# Molecular recognition at a helical surface of RelE

A phenylalanine stands out from a helical face of RelE, the translation repressor of Gallibacterium anatis. Around its ring lie aliphatic and aromatic side chains, bordered by lysines on one side and a short strand on the other. This surface is the target of a 91-residue helical minibinder.

Target sequence: MAKFNLNAKNSFKRDAKKNLDLFFTAEWLEVINCLVNRISMPDKYCDHQLKGKLKVFRKCHVRPDLLLVYSVNEKLKQIELIRLASHSDLF

Starting binder sequence: QNVFKQAFKLALEILEIYAENTKDPKSPEFRRKVKTIREKEDDLTQEEMEKAFAELRAIARKLLRHFRRRRRRRRRRRRRRRRRRRRRRRQ

Predicted complex (target, then binder):
């Protein structure tokens, strides 16, 4: 049984519609497994905390040019999925 | 919930949202298939869920393929309109 549950925010759902094929890939399943079980991601996903005012968020590369922005809500035991977009679309 | 089930439910939700918001003529068929799976999601065995996941993947591939065709047709129509306007201006 997973330790945490996914909570997809509306912003993520809007982004996700553009990337339907992603959700059926081994890479996506691996990332989700790491997130919900609180396991460190393999280095290839480049999982890092964001800086400054955004430090409550993390980002990882689910694909070389596709970033997942998420946060961990320890109190509610939820992985909050925030954005799914290219670097240029986010920043 | 187990990790695969969480990934399955998320994919199903994203596909449902996409199918409801697209004007694709095949969308009603896809919407009905997604709705049928959604109605059973909590009662599916692991084997049934894996089969349904494969069906969802096929739906996503068809939706993405159709989306690419529509974008190509719109670009071709815009190019044809620009060429026709240029001919009229020269005449």
């Amino acid at each position: 049984m997973a330790k945490f549950n996914l909570n997809a925010k509306n912003s993520f759902k809007r982004d996700a519609k553009k990337n339907l094929d992603l959700f059926f890939t081994a890479e996506w399943l691996e990332v989700i497994n790491c997130l919900v079980n609180r396991i460190s991601m393999p280095d290839k996903y480049c999982d890092h905390q964001l800086k400054g005012k955004l430090k409550v968020f993390r980002k990882c590369h689910v694909r070389p040019d596709l970033l997942l922005v998420y946060s961990v809500n320890e109190k509610l035991k939820q992985i909050e999925l925030i954005r799914l977009a290219s670097h240029s679309d986010l920043f | 919930q187990n990790v695969f089930k969480q990934a399955f439910k998320l994919a199903l939700e994203i596909l449902e949202i996409y199918a409801e918001n697209t004007k694709d003529p095949k969308s009603p068929e896809f919407r009905r298939k997604v709705k049928t799976i959604r109605e059973k999601e909590d009662d599916l065995t692991q084997e049934e869920m894996e089969k349904a996941f494969a069906e969802l993947r096929a739906i996503a591939r068809k939706l993405l393929r159709h989306f690419r065709r529509r974008r190509r047709r719109r670009r071709r129509r815009r190019r044809r309109r620009r060429r026709r306007r240029r001919r009229r201006r020269r005449q």

All structures and binding outcomes described here come from computation, and none has been measured.

The phenylalanine is the target's Phe24. In the starting complex it is surrounded by the binder's Ala11, from helix 1, and Phe53, Leu56, Arg57 and Ala60, from helix 3. Helix 1 also runs along the rest of the site, from the target's Val36 and amino-terminal strand to its Lys17 and Leu20. Each variant is made from the best design so far, called the incumbent, and compared with it. Mutations always refer to the binder.

## 1. N21E

N21E leaves predicted binding about the same. The binder's Asn21, in helix 1, has no persistent contact with the target, whereas glutamate reaches the target's Lys17 and forms a salt bridge. An ion pair at the edge of an interface must compete with water and restrain flexible side chains, which may cancel its benefit. The starting design remains the incumbent.

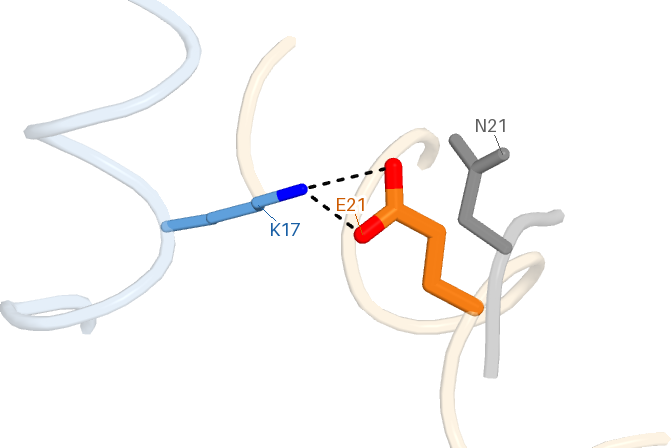
N21E beside the target's Lys17, with the old side chain in gray, the new one in orange and the target in blue. Only one of the repeated predictions is pictured each time, with dashes for its possible hydrogen bonds; some don't hold up in repeat predictions, and the text doesn't count them.

## 2. V3T

V3T is computed to be roughly neutral. The binder's Val3, near the start of helix 1, rests against the target's Ile32, Asn33 and Val36. Threonine has nearly the same shape, keeps these contacts and adds hydrogen bonds to the target's Asn33 and Asn37. The new bonds plausibly just repay the cost of taking a hydroxyl out of water. Valine stays.

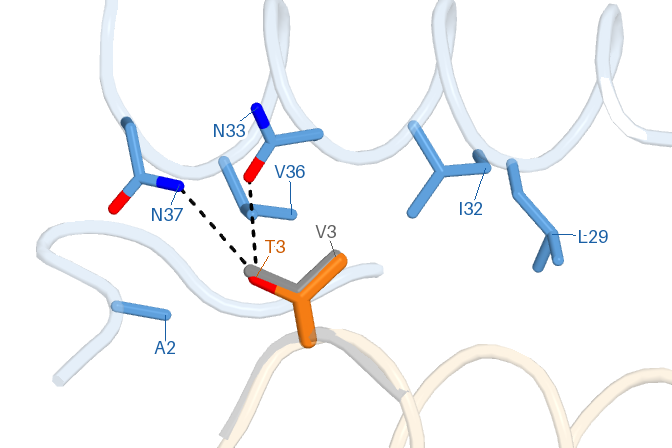
V3T with the target's Ile32, Asn33, Val36 and Asn37.

## 3. E13Y/A60L

The E13Y/A60L variant is a poorer predicted binder. In helix 1, tyrosine replaces the salt bridge between the binder's Glu13 and the target's Lys13 with a hydrogen bond. In helix 3, leucine keeps alanine's contact with the target's Phe24 and extends to its Leu20.

Elsewhere, the binder's Ala11, Tyr18 and Leu64 lose touch with the target's Phe24, Lys17 and Asp21, respectively. The larger leucine may wedge the surfaces apart, or the lost charge pairing may matter. The two effects cannot be separated, and neither mutation is kept.

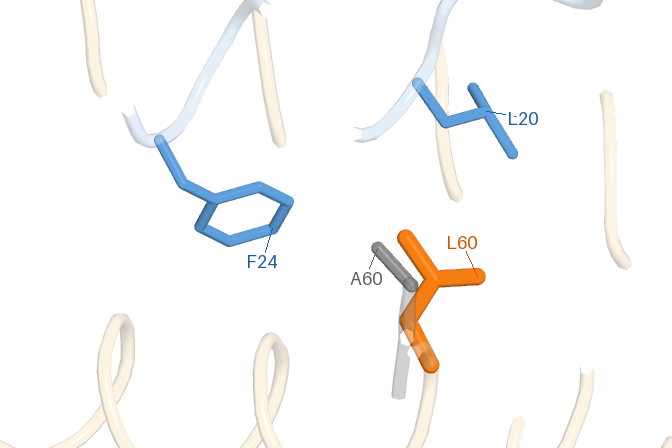
A60L with the target's Leu20 and Phe24.

## 4. R57K

With R57K, predicted binding is essentially unchanged. The binder's Arg57, in helix 3, lies against the target's Phe24, and lysine does the same. Both offer a positive charge on a long hydrocarbon stem, so the ring appears to have no special need for arginine's guanidinium group. The incumbent keeps Arg57.

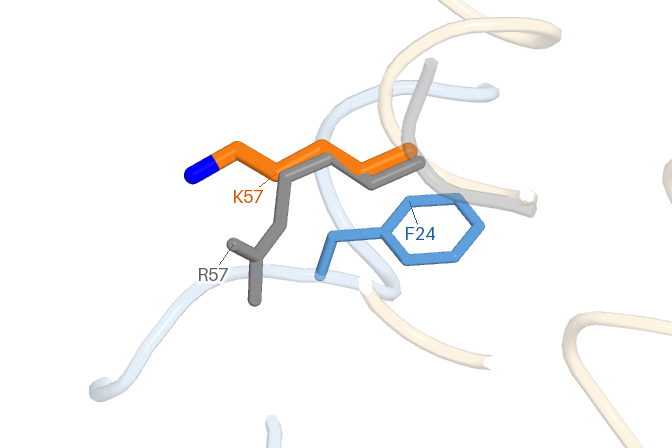
R57K next to the target's Phe24.

## 5. A7V

A7V is computed to be favorable. The binder's Ala7, in helix 1, only grazes the target's Leu29. Valine makes full contact with that leucine and also with the target's Trp28 and Ile32.

The likely explanation is that alanine leaves a hydrophobic hollow underfilled. Valine's additional methyl groups cover nonpolar surface without burying any polar atom, which evidently outweighs its weaker tendency to form helices. This variant becomes the incumbent.

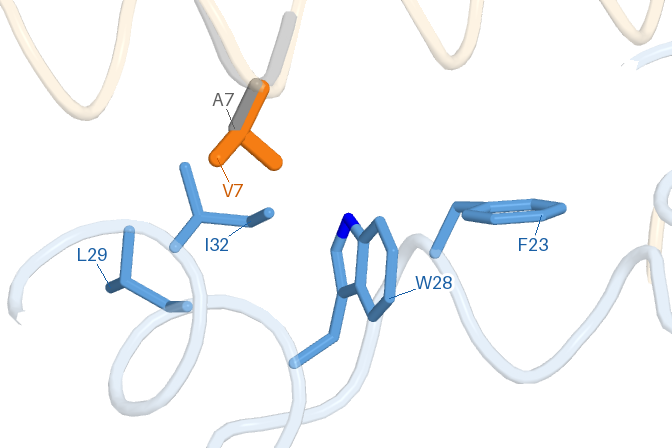
A7V among the target's Phe23, Trp28, Leu29 and Ile32.

## 6. R71K

R71K makes no appreciable difference to predicted binding. Position 71 lies in the arginine-rich stretch of the binder's helix 3, and neither side chain holds a lasting contact with the target. A swap that preserves charge outside the interface has little to act on. The A7V design remains the incumbent.

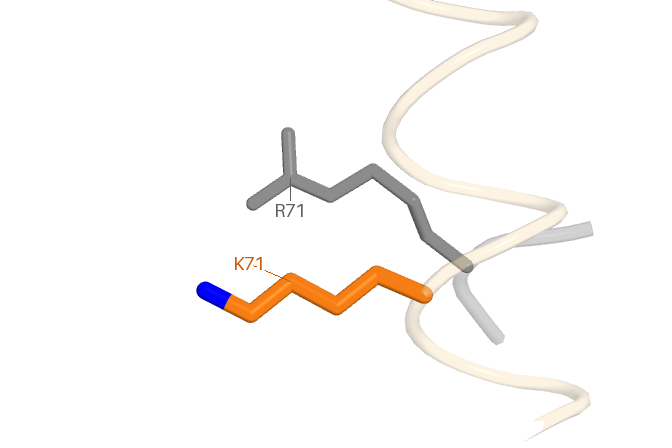
R71K, with the old binder laid onto the new pose and no target residue close enough to be drawn.

## 7. V3I/Q6E

V3I/Q6E gives a far poorer predicted binder. The variant cannot be placed on the target with confidence, so its contacts are unknown. In the incumbent, the binder's Val3 sits against the target's Ile32, Asn33 and Val36. The binder's Gln6, a turn further along helix 1, hydrogen-bonds to the target's Asn5 and to the backbone of its Phe4 and Leu6.

Isoleucine adds bulk to the first site, and glutamate turns a neutral amide into a charge at the second. Either could be disruptive, and this variant alone cannot assign the blame. Both mutations are discarded.

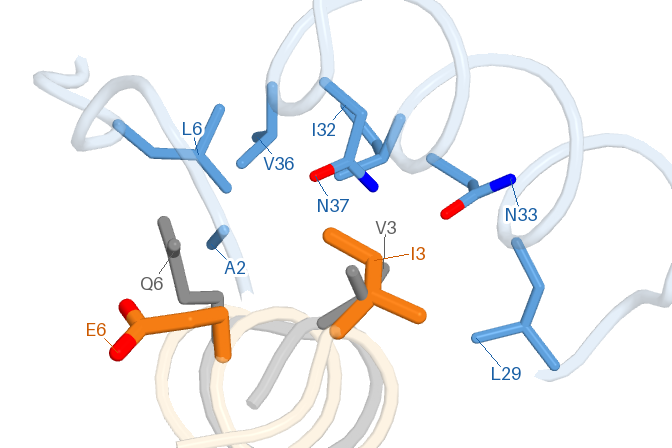
V3I/Q6E with the target's Leu6, Ile32, Asn33 and Val36.

## 8. A60E

A60E is computed to be strongly unfavorable. Glutamate in helix 3 still touches the target's Phe24, as alanine does. However, the binder's Ala11 loses that ring, and its Gln6 loses the hydrogen bond to the target's Asn5.

A carboxylate is costly to strip of water beside a nonpolar ring, and the target's nearby Asp21 may repel it. Size could contribute too, since the variant carrying leucine here also loses the Ala11 contact. Ala60 is retained.

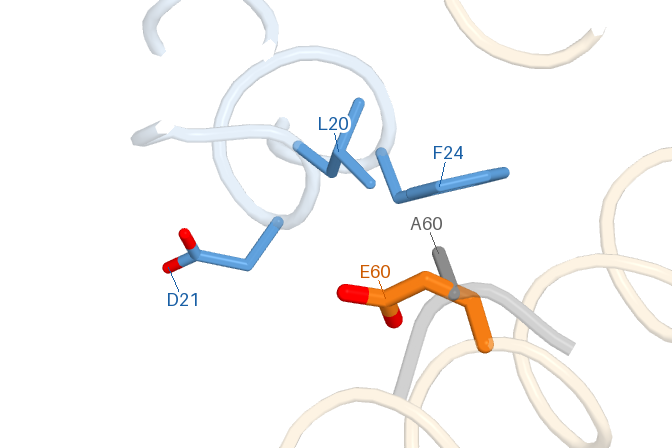
A60E near the target's Leu20, Asp21 and Phe24.

## 9. Q6H

Q6H yields a poorer predicted binder. Histidine touches the target's Asn5 and Val36 but makes none of glutamine's hydrogen bonds to Asn5 or to the backbone of the target's Phe4 and Leu6. The binder's Val3 and Leu15 also lose the target's Val36 and Phe24, while its Leu10 and Phe67 gain the target's Trp28 and Lys18.

Glutamine carries a donor and an acceptor on a flexible arm, well suited to pairing with an exposed backbone. The rigid imidazole ring presumably cannot match that geometry, and the contacts gained do not compensate. Gln6 stays.

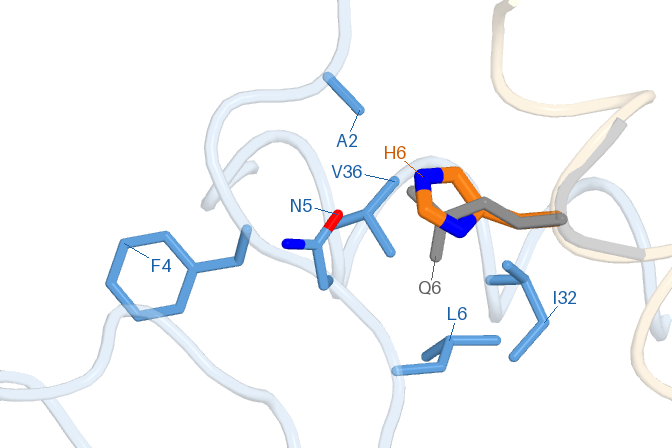
Q6H with the target's Phe4, Asn5, Leu6 and Val36.

## 10. L64G

Predicted binding holds about level with L64G. The binder's Leu64, in helix 3, leans on the target's Asp21, a contact that vanishes with the side chain. The binder's Ala60 and Phe67 pick up the target's Leu20 and Lys18, while its Glu13, Ile14 and Tyr18 give up packing against the target's Lys13, Phe23 and Lys17.

A leucine beside an aspartate probably contributes little, and the other changes may offset each other. The incumbent is unchanged.

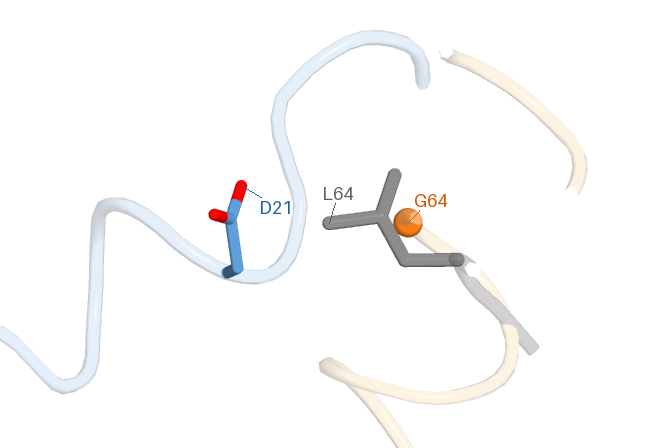
L64G opposite the target's Asp21.

## 11. A11D/L56R

The A11D/L56R pair is computed to be highly unfavorable, and no reliable bound arrangement emerges. In the incumbent, the binder's Ala11 and Leu56 meet the target's Phe24 from helices 1 and 3. The mutations put charges into this nonpolar enclosure, where they would be poorly solvated and might also disturb the packing between the helices. Their separate shares of the damage are unknown, and neither is carried forward.

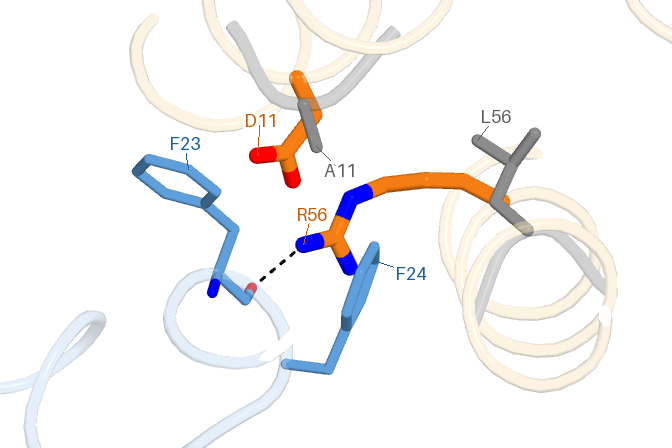
A11D/L56R with the target's Phe23 and Phe24.

## 12. L10V

The L10V variant is a poorer predicted binder than the incumbent. The binder's Leu10, in helix 1, reaches the target's Phe12, whereas the shorter valine touches the target's Leu6 instead. Both side chains are hydrophobic, so reach and shape are the probable cause. Valine branches close to the backbone and seems unable to fill the space next to the aromatic ring. Leucine is kept.

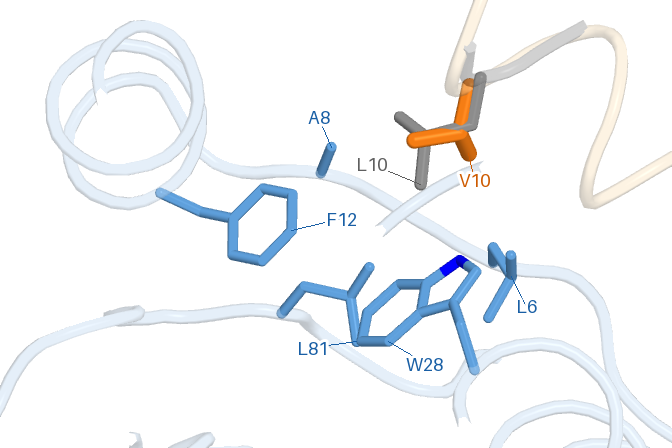
L10V with the target's Leu6, Phe12, Trp28 and Leu81.

## 13. Y18W

Y18W is computed to be neither favorable nor unfavorable. The binder's Tyr18, in helix 1, lies across the target's Lys17 and Leu20, and tryptophan retains only the leucine. Either ring can apparently cover that nonpolar side chain, and the lysine contact may be worth little. The incumbent keeps tyrosine.

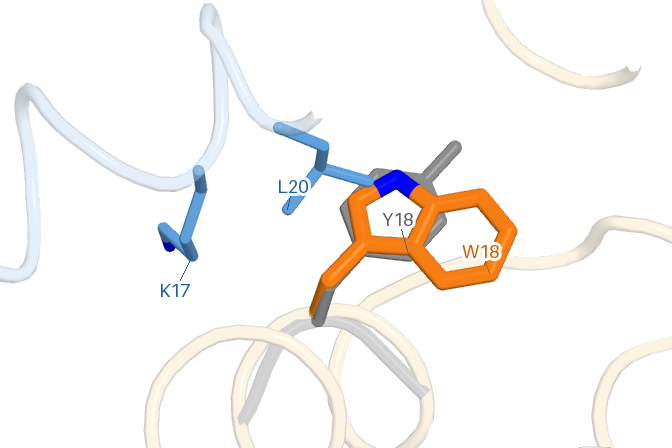
Y18W with the target's Lys17 and Leu20.

## 14. Q6E

On its own, Q6E is a much poorer predicted binder. Glutamate merely brushes the target's Asn5 and Leu6, and the hydrogen bonds made by the binder's Gln6 are gone. The two side chains are almost identical in shape, but a carboxylate cannot donate a hydrogen bond to a backbone carbonyl and is harder to remove from water.

Together with Q6H, this points to a need for glutamine's particular amide geometry. Q6E could also account for the failure of V3I/Q6E, leaving the effect of V3I unknown. The mutation is rejected.

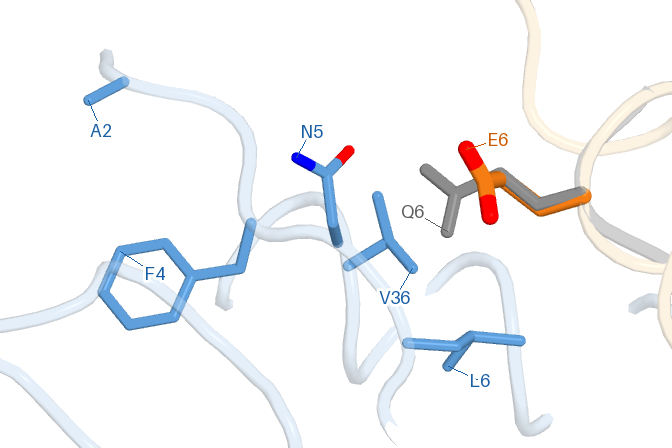
Q6E facing the target's Phe4, Asn5 and Leu6.

## 15. I14M/L56M

I14M/L56M produces a better predicted binder. Each methionine keeps its predecessor's partners: the target's Lys13, Ala16 and Phe23 for position 14 in helix 1, and its Phe24 for position 56 in helix 3. The contact changes occur elsewhere. The binder's Leu10, Ala60 and Leu64 gain the target's Trp28, Leu20 and Lys18, respectively. The binder's Leu15 withdraws from the target's Leu20 and Phe24, and its Glu13 keeps only the salt bridge to the target's Lys13.

Methionine is unbranched and flexible, and its polarizable sulfur suits aromatic neighbors, so it may let the helices settle more closely. Neither mutation can be credited individually. Both join A7V in the new incumbent.

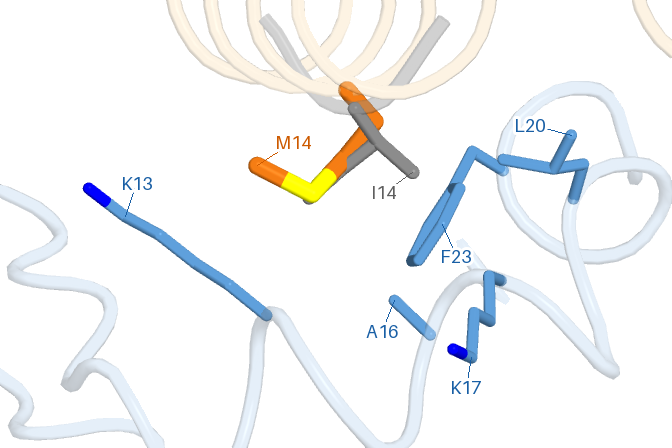
I14M with the target's Lys13, Ala16 and Phe23.

## 16. R71E

R71E has little effect on predicted binding. Despite the charge reversal in helix 3, glutamate finds no stable partner on the target, just as arginine finds none. With the R71K result, this suggests that the position is indifferent to charge. The incumbent stands.

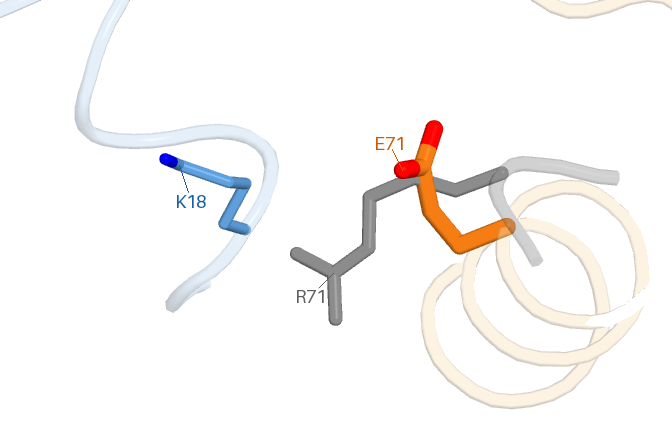
R71E with the target's Lys18.

## 17. F4L

F4L is computed to be unfavorable. The binder's Phe4, in helix 1, has only a glancing contact with the target's Leu29, and leucine has no lasting one. The binder's Val7 and Leu10 both lose the target's Trp28, and its Leu64 loses the target's Lys18.

The direct contact seems too slight to explain the result. The ring may instead help hold helix 1 in position, supporting its neighbors' contacts. Phe4 is retained.

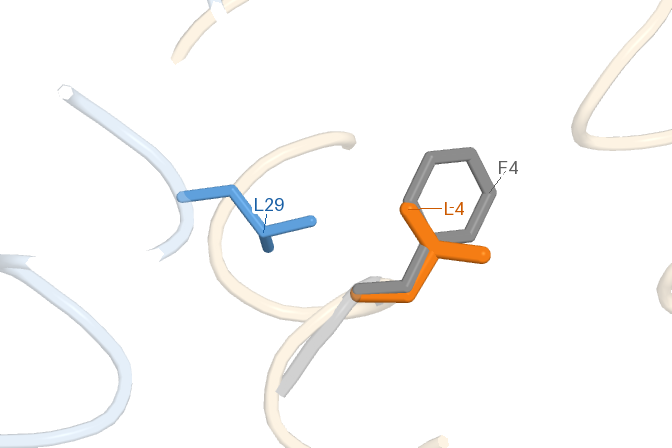
F4L beside the target's Leu29.

## The resulting design

The best design is variant 15, which carries A7V/I14M/L56M. It is a far better predicted binder than the starting design, and its interface is modelled with confidence.

Final binder sequence: QNVFKQVFKLALEMLEIYAENTKDPKSPEFRRKVKTIREKEDDLTQEEMEKAFAEMRAIARKLLRHFRRRRRRRRRRRRRRRRRRRRRRRQ

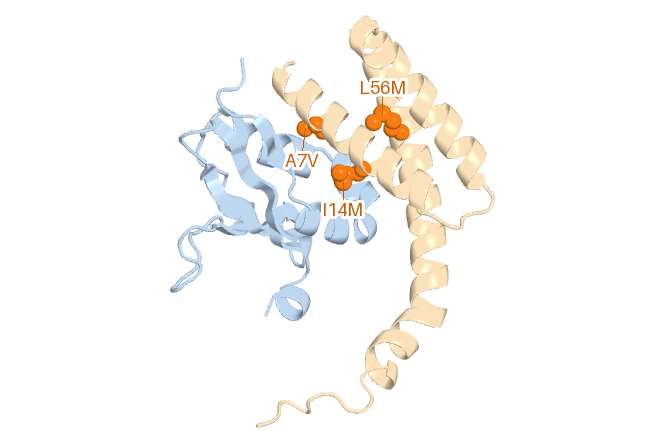
The whole final complex, with the target in pale blue, the binder in pale orange and the side chains that differ from the start as orange spheres.

## What RelE asks of a binder

The predictions favor a continuous hydrophobic face on helix 1, anchored by a neutral amide. The binder's Gln6 supplies that anchor at the target's amino-terminal backbone, and neither histidine nor glutamate can replace it. Position 7 prefers valine to alanine against the target's Trp28, Leu29 and Ile32, while position 10 needs leucine's reach toward the target's Phe12. The binder's Phe4 is worth preserving despite its slight direct contact.

Around the target's Phe24, the predictions favor small residues at binder positions 11 and 60, with larger nonpolar ones at 53 and 56, although position 53 is untested. Methionines at 14 and 56 are favored as a pair. The changes to avoid are glutamate at 60, the combination of charges at 11 and 56, and the pairing of tyrosine at 13 with leucine at 60.

Binder positions 3, 18, 21, 57, 64 and 71 tolerate the single substitutions tried, and extra polar contacts at 3 and 21 bring no clear computed gain. Predicted affinity responds most to well-fitted nonpolar side chains and to keeping glutamine's hydrogen bonds intact.